Target: addiction module toxin, HicA family, from bacteria.

Target sequence: MTGSEFIHRMQRYAKAHDLACRVDHKRGKGSHVTLYLGTTLTIVRNPKDELKTGTLHAMLKQLGLTLTDL

Starting minibinder: QISAEEFFARNPVTPEMKEKEKASLRYMVKEERESGASKEEIKQIFDEMIEFYEEELEDLRKDPENGEEIIAFYSMQLEAAREVKDEFLAQ

Predicted starting complex, target first:
Amino acid sequence: MTGSEFIHRMQRYAKAHDLACRVDHKRGKGSHVTLYLGTTLTIVRNPKDELKTGTLHAMLKQLGLTLTDL
Amino acid sequence: QISAEEFFARNPVTPEMKEKEKASLRYMVKEERESGASKEEIKQIFDEMIEFYEEELEDLRKDPENGEEIIAFYSMQLEAAREVKDEFLAQ
């Protein structure tokens, strides 16, 4: 799963659960994207790259989610 | 809809939050083991997690617009991940 695919899945999750979802590209250089979900956020590094399993766990935990929410 | 700064101001890092984070990580280990992950695979998950947090902290510290609250939050998550990793590997 890429960072971009993760963002799309979280956008679908937000719609299904009536949560606010916002994507912010304001971090300048670098490919960092901030994903806001409800009252939480995570950072998506290099959205074109494949997410390592541990990175995916970390990002989901920051959003208060687990792999089963994907 | 609240900003990132507002979220972290409302959720300051506490010892209780770190212990909750560690409990969540122990649950993750349990789930991975029940799904058949090896000790080495779980170590790799922690190593990748720690790398993610370390890289995020490095970038956050370079940007003067980031407040100390987000840095403290990521630092707590990193510390928790290191502690549970060591705890797991000592088993």

All structures and binding effects described here are predictions; none comes from a measurement.

## Candidate 1

Are isoleucine in place of Glu32, arginine in place of Glu48 and lysine in place of Ile70 likely to make the binder stickier than its parent, the best design so far?

Result: No, likely far less sticky. No reliable bound arrangement emerges. In the parent, Glu32 hydrogen-bonds to target His57 and Glu48 to the backbone of target Thr53 and Gly54, while Ile70 makes no lasting contact. Removing both hydrogen-bond acceptors may explain the loss.

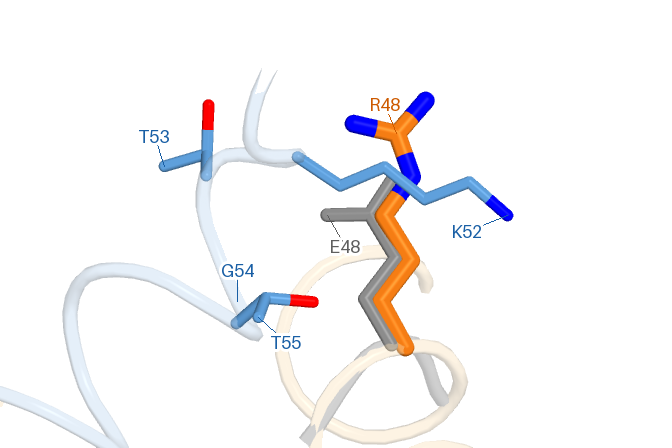
Arginine (orange, as for all new side chains) in place of Glu48 (gray, old), overlaid on the parent's pose beside target residues 52 to 55 (blue). Here and below, any dashes link polar atoms that lie close in one sampled model; a bond that most other predictions lack is treated as absent in the text.

## Candidate 2

Do tyrosine in place of Glu32 and asparagine in place of Gln77 favour or disfavour binding?

Result: Neither, by prediction, so the parent stays. Tyr32 keeps the hydrogen bond to target His57 and also rests against it. The shorter Asn77 loses a hydrogen bond to target Gln62. These effects may cancel, or both may be small.

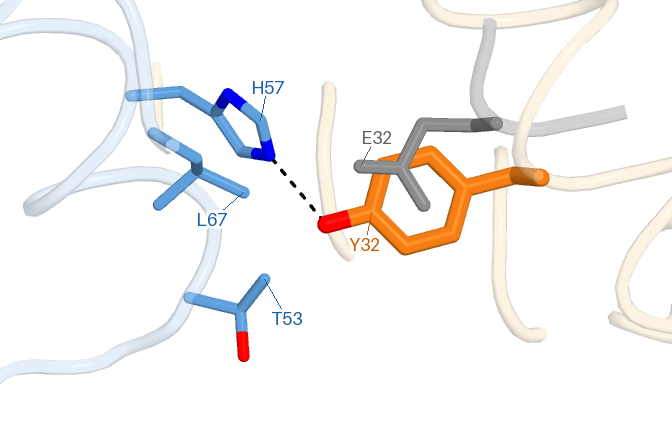
Tyrosine in place of Glu32, with target Thr53, His57 and Leu67.

## Candidate 3

What is the expected outcome of leucine in place of Phe7 and serine in place of Glu21?

Result: Likely improved binding, making this the new parent. In helix 1, Phe7 lay against target Thr39, whereas Leu7 meets target Leu41, a plausible hydrophobic match. In helix 2, Ser21 trades a salt bridge with target Lys61 for a hydrogen bond. Either swap could be responsible.

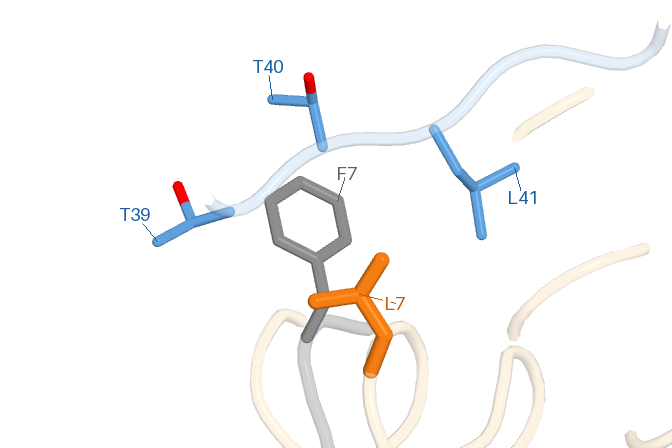
Leucine in place of Phe7, with target Thr39, Thr40 and Leu41.

## Candidate 4

Does the binder gain or lose affinity with valine in place of both Ala4 and Phe8?

Result: It loses a great deal of predicted affinity. Val4 reaches target Leu41, but the backbone hydrogen bond from Ala4 to target Tyr36 disappears. Val8 lacks Phe8's contact with that leucine. Helix 1 may need a small residue at 4, a large one at 8, or both.

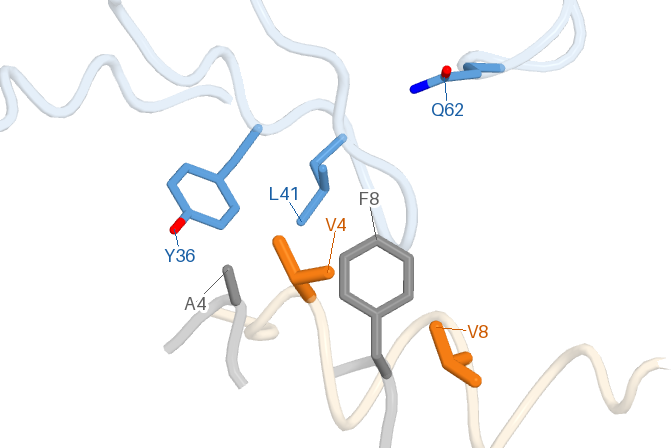
Valine in place of Ala4 and Phe8, with target Tyr36, Leu41 and Gln62.

## Candidate 5

Is isoleucine in place of both Ala4 and Gln77 likely to make the binder stickier?

Result: No, likely much less sticky. The binder docks differently, with Ile4 on target Thr53 and Gly54 instead of at Tyr36. Ile77 touches target Gln62 but cannot supply Gln77's hydrogen bond, which in this parent goes to target Lys61. Bulk at position 4 is again a suspect.

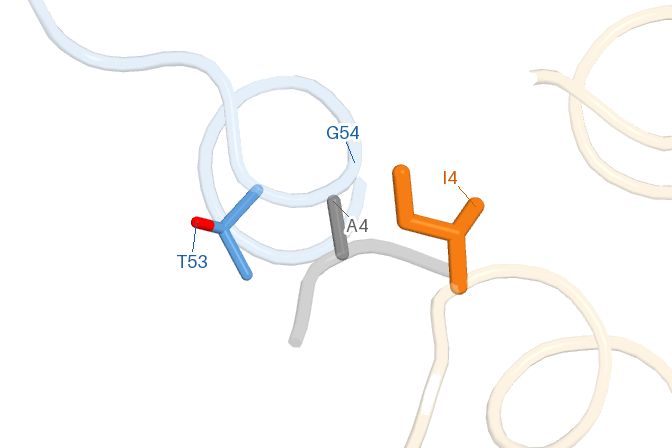
Isoleucine in place of Ala4, with target Thr53 and Gly54 and the parent overlaid on the new pose.

## Candidate 6

Do lysine in place of Leu25, tyrosine in place of Glu48 and proline in place of Asp59 favour or disfavour binding?

Result: They strongly disfavour predicted binding. The complex has no dependable pose. Lysine would put positive charge where Leu25 touches target Lys61, and tyrosine removes the carboxylate at 48. Proline forfeits Asp59's salt bridge to target Arg45 and may distort helix 3.

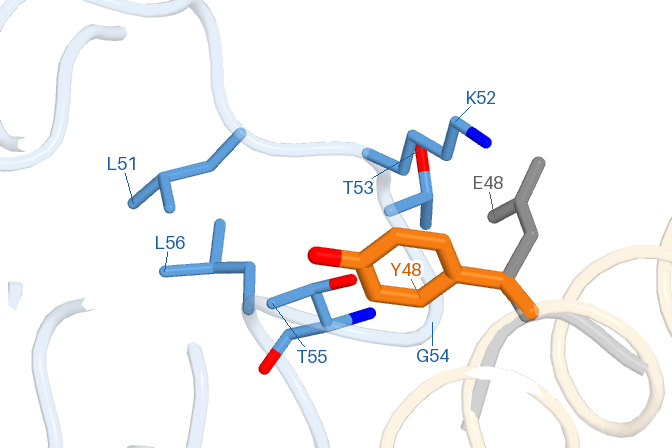
Tyrosine in place of Glu48, overlaid on the parent's pose beside target residues 51 to 56.

## Candidate 7

What is the expected outcome of glycine in place of Glu55 and lysine in place of Tyr74?

Result: Likely impaired binding. Gly55 offers target Arg45 only a backbone hydrogen bond where there was a salt bridge, and glycine tends to loosen helices. Tyr74 merely grazed the target, while Lys74 hydrogen-bonds to target Gln62 and the Leu41 backbone, apparently without compensating.

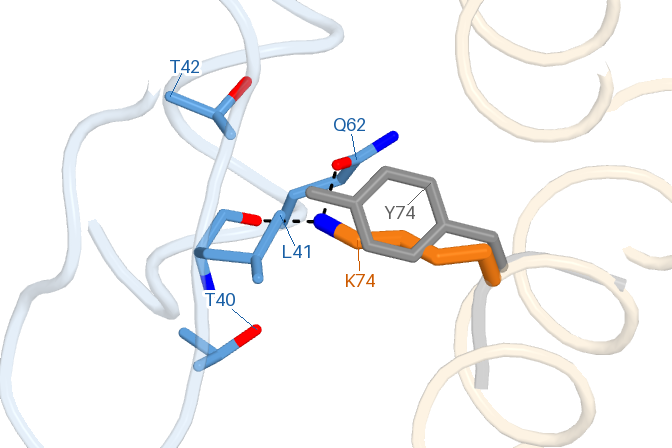
Lysine in place of Tyr74, with target Leu41 and Gln62 and the parent overlaid on the new pose.

## Candidate 8

Is affinity gained or lost with phenylalanine in place of Ala4, glutamine in place of Ser21 and isoleucine in place of Glu48?

Result: Predicted affinity falls sharply. In an altered pose, Phe4 leans on target Arg22 and Tyr36, Gln21 lacks serine's bond to target Lys61, and Ile48 has no stable partner. Losing Glu48's grip on the target backbone may help displace the binder.

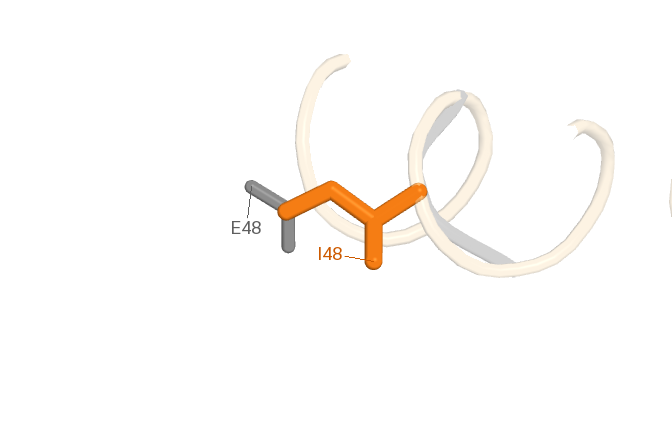
Isoleucine in place of Glu48, with the parent overlaid on the new pose and no target residue near enough to draw.

## Candidate 9

Are serine in place of Ile45 and threonine in place of Glu48 likely to make the binder stickier?

Result: No, likely far less sticky. No convincing complex forms. Ile45 covered target Thr53, Gly54 and His57, next to Glu48's hydrogen bonds. Both replacements are probably too short for these jobs.

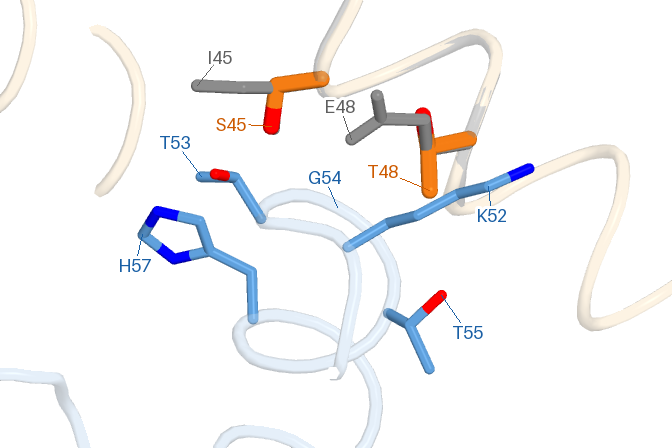
Threonine in place of Glu48 and serine in place of Ile45, overlaid on the parent's pose near target Lys52, Thr53, Gly54 and His57.

## Candidate 10

Do glutamate in place of Ile2 and tryptophan in place of Leu25 favour or disfavour binding?

Result: They are predicted to disfavour it heavily. Glu2 keeps the backbone hydrogen bond to target Arg22. Trp25 retains contact with target Lys61 and extends to His57, which binder Glu32 stops packing against. Crowding is possible, but the contacts do not explain so large a drop.

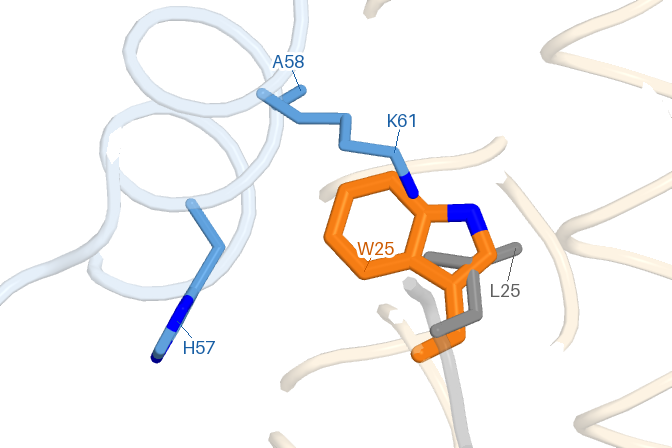
Tryptophan in place of Leu25, with target His57, Ala58 and Lys61.

## Candidate 11

What is the expected outcome of glutamine in place of Met49, asparagine in place of Phe52 and isoleucine in place of Glu55?

Result: Likely severely impaired binding. The binder finds no credible pose. Met49 and Phe52 covered the target helix around Gly54, Ala58 and Met59, a largely nonpolar surface that amides probably suit poorly. Isoleucine also removes a salt bridge to target Arg45.

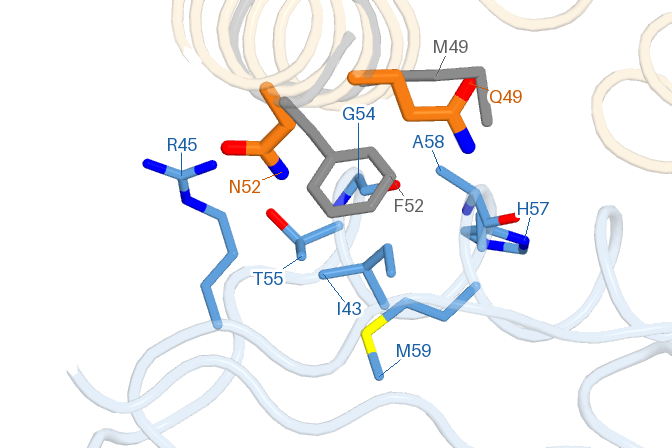
Asparagine in place of Phe52 and glutamine in place of Met49, overlaid on the parent's pose near target Gly54, Thr55, Ala58 and Met59.

## Candidate 12

Does the binder gain or lose affinity with aspartate in place of Glu48 and leucine in place of Glu56?

Result: It loses much of its predicted affinity. The docking becomes uncertain. Aspartate keeps the charge but is one carbon shorter, so it may miss the backbone of target Thr53 and Gly54. Leucine cannot reproduce Glu56's salt bridge to target Arg45, which could equally be the cause.

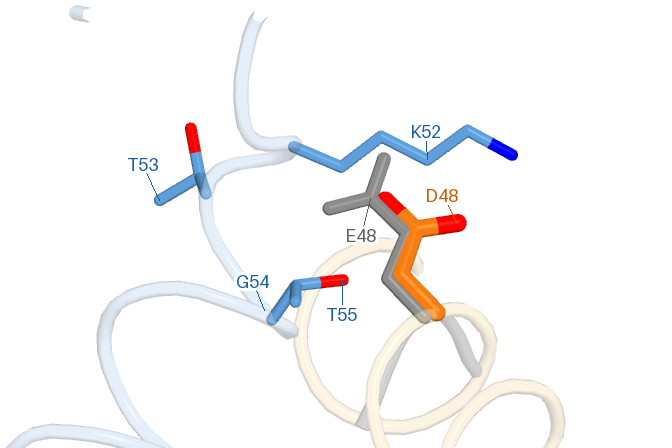
Aspartate in place of Glu48, overlaid on the parent's pose beside target residues 52 to 55.

## Candidate 13

Are glutamate in place of Ser24 and methionine in place of Tyr74 likely to make the binder stickier?

Result: Yes, likely stickier, and both swaps pass into the new parent. Ser24 simply touched target Lys61, whereas Glu24 forms a salt bridge with it. Met74 settles against target Gln62, which tyrosine only brushed. The charge pair is a plausible source of the gain, though it is not isolated.

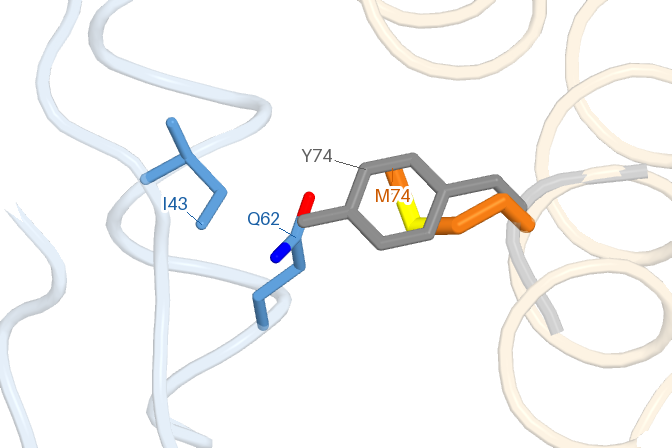
Methionine in place of Tyr74, with target Ile43 and Gln62.

## Candidate 14

Do phenylalanine in place of Leu7 and arginine in place of Glu56 favour or disfavour binding?

Result: They disfavour predicted binding. Phe7 touches target Thr39 and Thr40, giving up leucine's contacts with Tyr36 and Leu41. Arg56 gains a hydrogen bond to the target's Ile43 backbone, but turns the salt bridge with target Arg45 into a probably repulsive pairing.

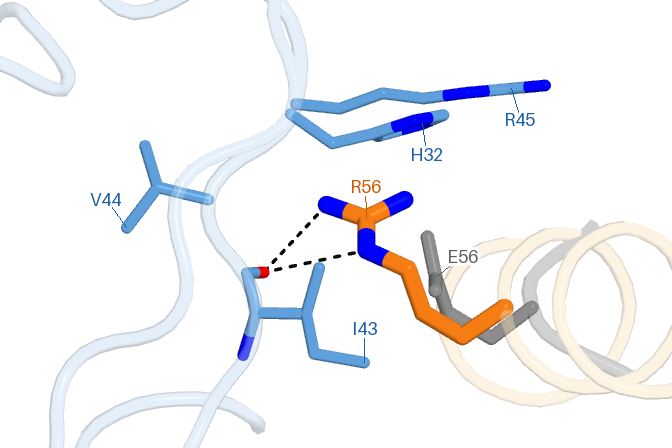
Arginine in place of Glu56, with target His32, Ile43, Val44 and Arg45.

## Candidate 15

What is the expected outcome of serine in place of Glu24, aspartate in place of Asn66 and tyrosine in place of Phe73?

Result: Likely impaired binding. Ser24 loses the salt bridge and scarcely reaches target Lys61. Positions 66 and 73 make no persistent target contact before or after, which points to the acid at 24 as the important loss.

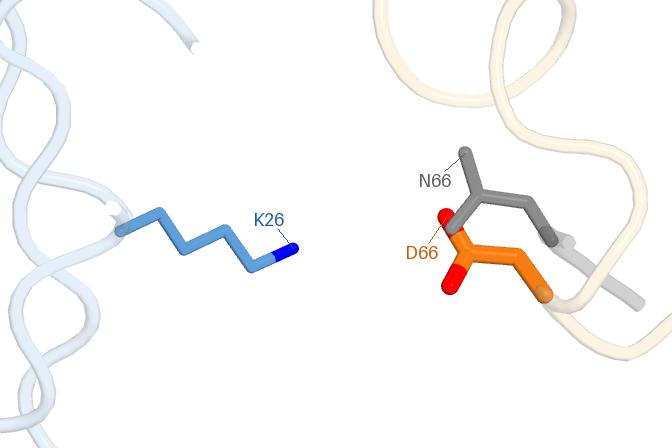
Aspartate in place of Asn66, with target Lys26.

## Candidate 16

Is affinity gained or lost with histidine in place of both Glu48 and Phe52?

Result: Predicted affinity drops steeply. His48 still touches target Lys52 and Gly54, but the bonds to the target backbone are gone. His52 keeps phenylalanine's neighbours and adds a hydrogen bond to target Gln62. Filling the same space seems insufficient without the carboxylate, the nonpolar ring, or both.

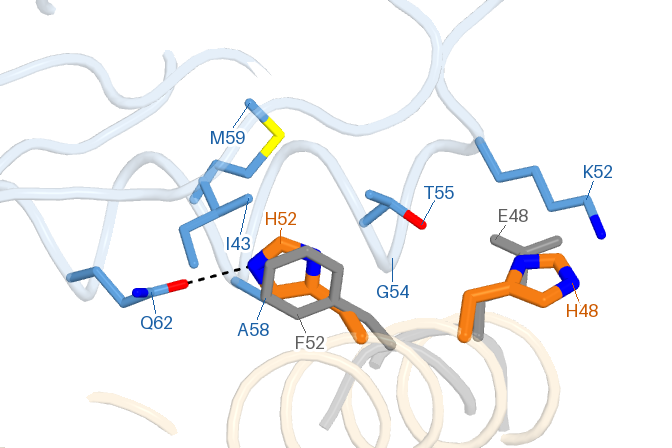
Histidine in place of Phe52 and Glu48, with target Lys52, Gly54, Ala58, Met59 and Gln62.

## Candidate 17

Are glutamate in place of Ile45 and tryptophan in place of Phe52 likely to make the binder stickier?

Result: No, likely less sticky. Glu45 keeps the contacts with target Thr53 and Gly54, but brings charge to a spot isoleucine covered. Trp52 spreads to target Ile43 and Gln62, while binder Met49 loses target Gly54. The larger ring may disturb neighbouring packing.

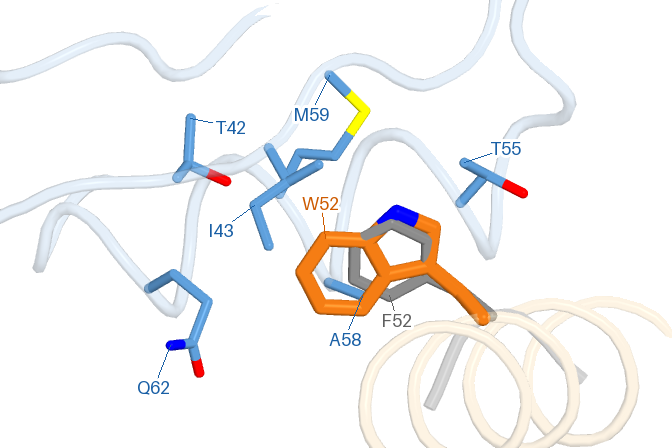
Tryptophan in place of Phe52, with target Ile43, Thr55, Ala58, Met59 and Gln62.

## Candidate 18

Do glutamate in place of Ile2, glutamate in place of Asp59 and leucine in place of Lys85 favour or disfavour binding?

Result: They are expected to disfavour it. This time Glu2 loses the backbone bond to target Arg22. Glu59 lies against target Ile43 instead of pairing with Arg45, suggesting that length matters as well as charge. Position 85 stays out of contact.

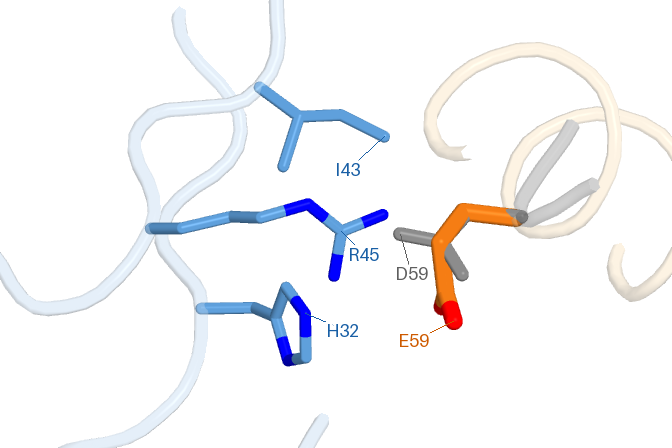
Glutamate in place of Asp59, with target His32, Ile43 and Arg45 and the parent overlaid on the new pose.

## Candidate 19

What is the expected outcome of serine in place of Thr14, tyrosine in place of Met74 and glutamate in place of Gln77?

Result: Likely improved binding, so all three swaps are kept. In helix 4, Glu77 converts a hydrogen bond with target Lys61 into a salt bridge, joining Glu24. Tyr74 hydrogen-bonds to target Gln62 where methionine only packed, and binder Phe73 regains contact there. Loop position 14 has no steady contact either way, so helix 4 probably supplies the gain.

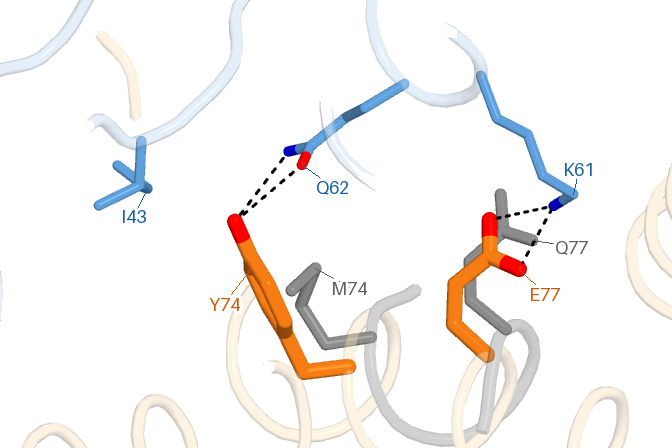
Tyrosine in place of Met74 and glutamate in place of Gln77, with target Ile43, Lys61 and Gln62.

## The best design

Candidate 19 is best overall and is predicted to bind far better than the start, with a confidently modelled interface. It differs by Leu7, Ser14, Ser21, Glu24 and Glu77.

Final sequence: QISAEELFARNPVSPEMKEKSKAELRYMVKEERESGASKEEIKQIFDEMIEFYEEELEDLRKDPENGEEIIAFYSMELEAAREVKDEFLAQ

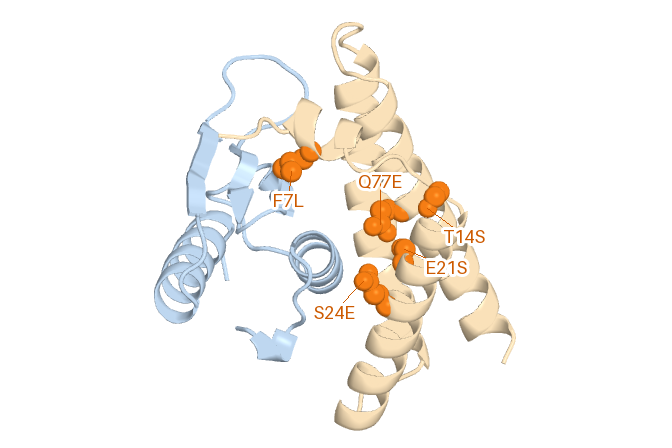
The final complex, with the target pale blue, the binder pale orange and side chains that differ from the start as orange spheres.

## What this target wants

Swaps always came in groups, so single-position preferences are inferences. The predictions most consistently favour glutamate at binder position 48, whose carboxylate probably caps the start of the target helix at Thr53 and Gly54. Every candidate replacing it fares far worse. Nearby, they favour nonpolar Ile45, Met49 and Phe52 against that helix.

They also favour acids facing the target's positive residues: binder Glu24 and Glu77 at Lys61, supported by Ser21, and binder Glu55, Glu56 and Asp59 at Arg45. Hydrogen-bonding side chains suit binder position 32, facing target His57, and 74, facing target Gln62. Around target Tyr36 and Leu41, the preferred binder residues are a small Ala4 with hydrophobic Leu7 and Phe8.

The predictions argue against bulk at binder position 4, tryptophan at 25 or 52, polar replacements in the nonpolar patch, and removing or reversing the negative charges around target Arg45.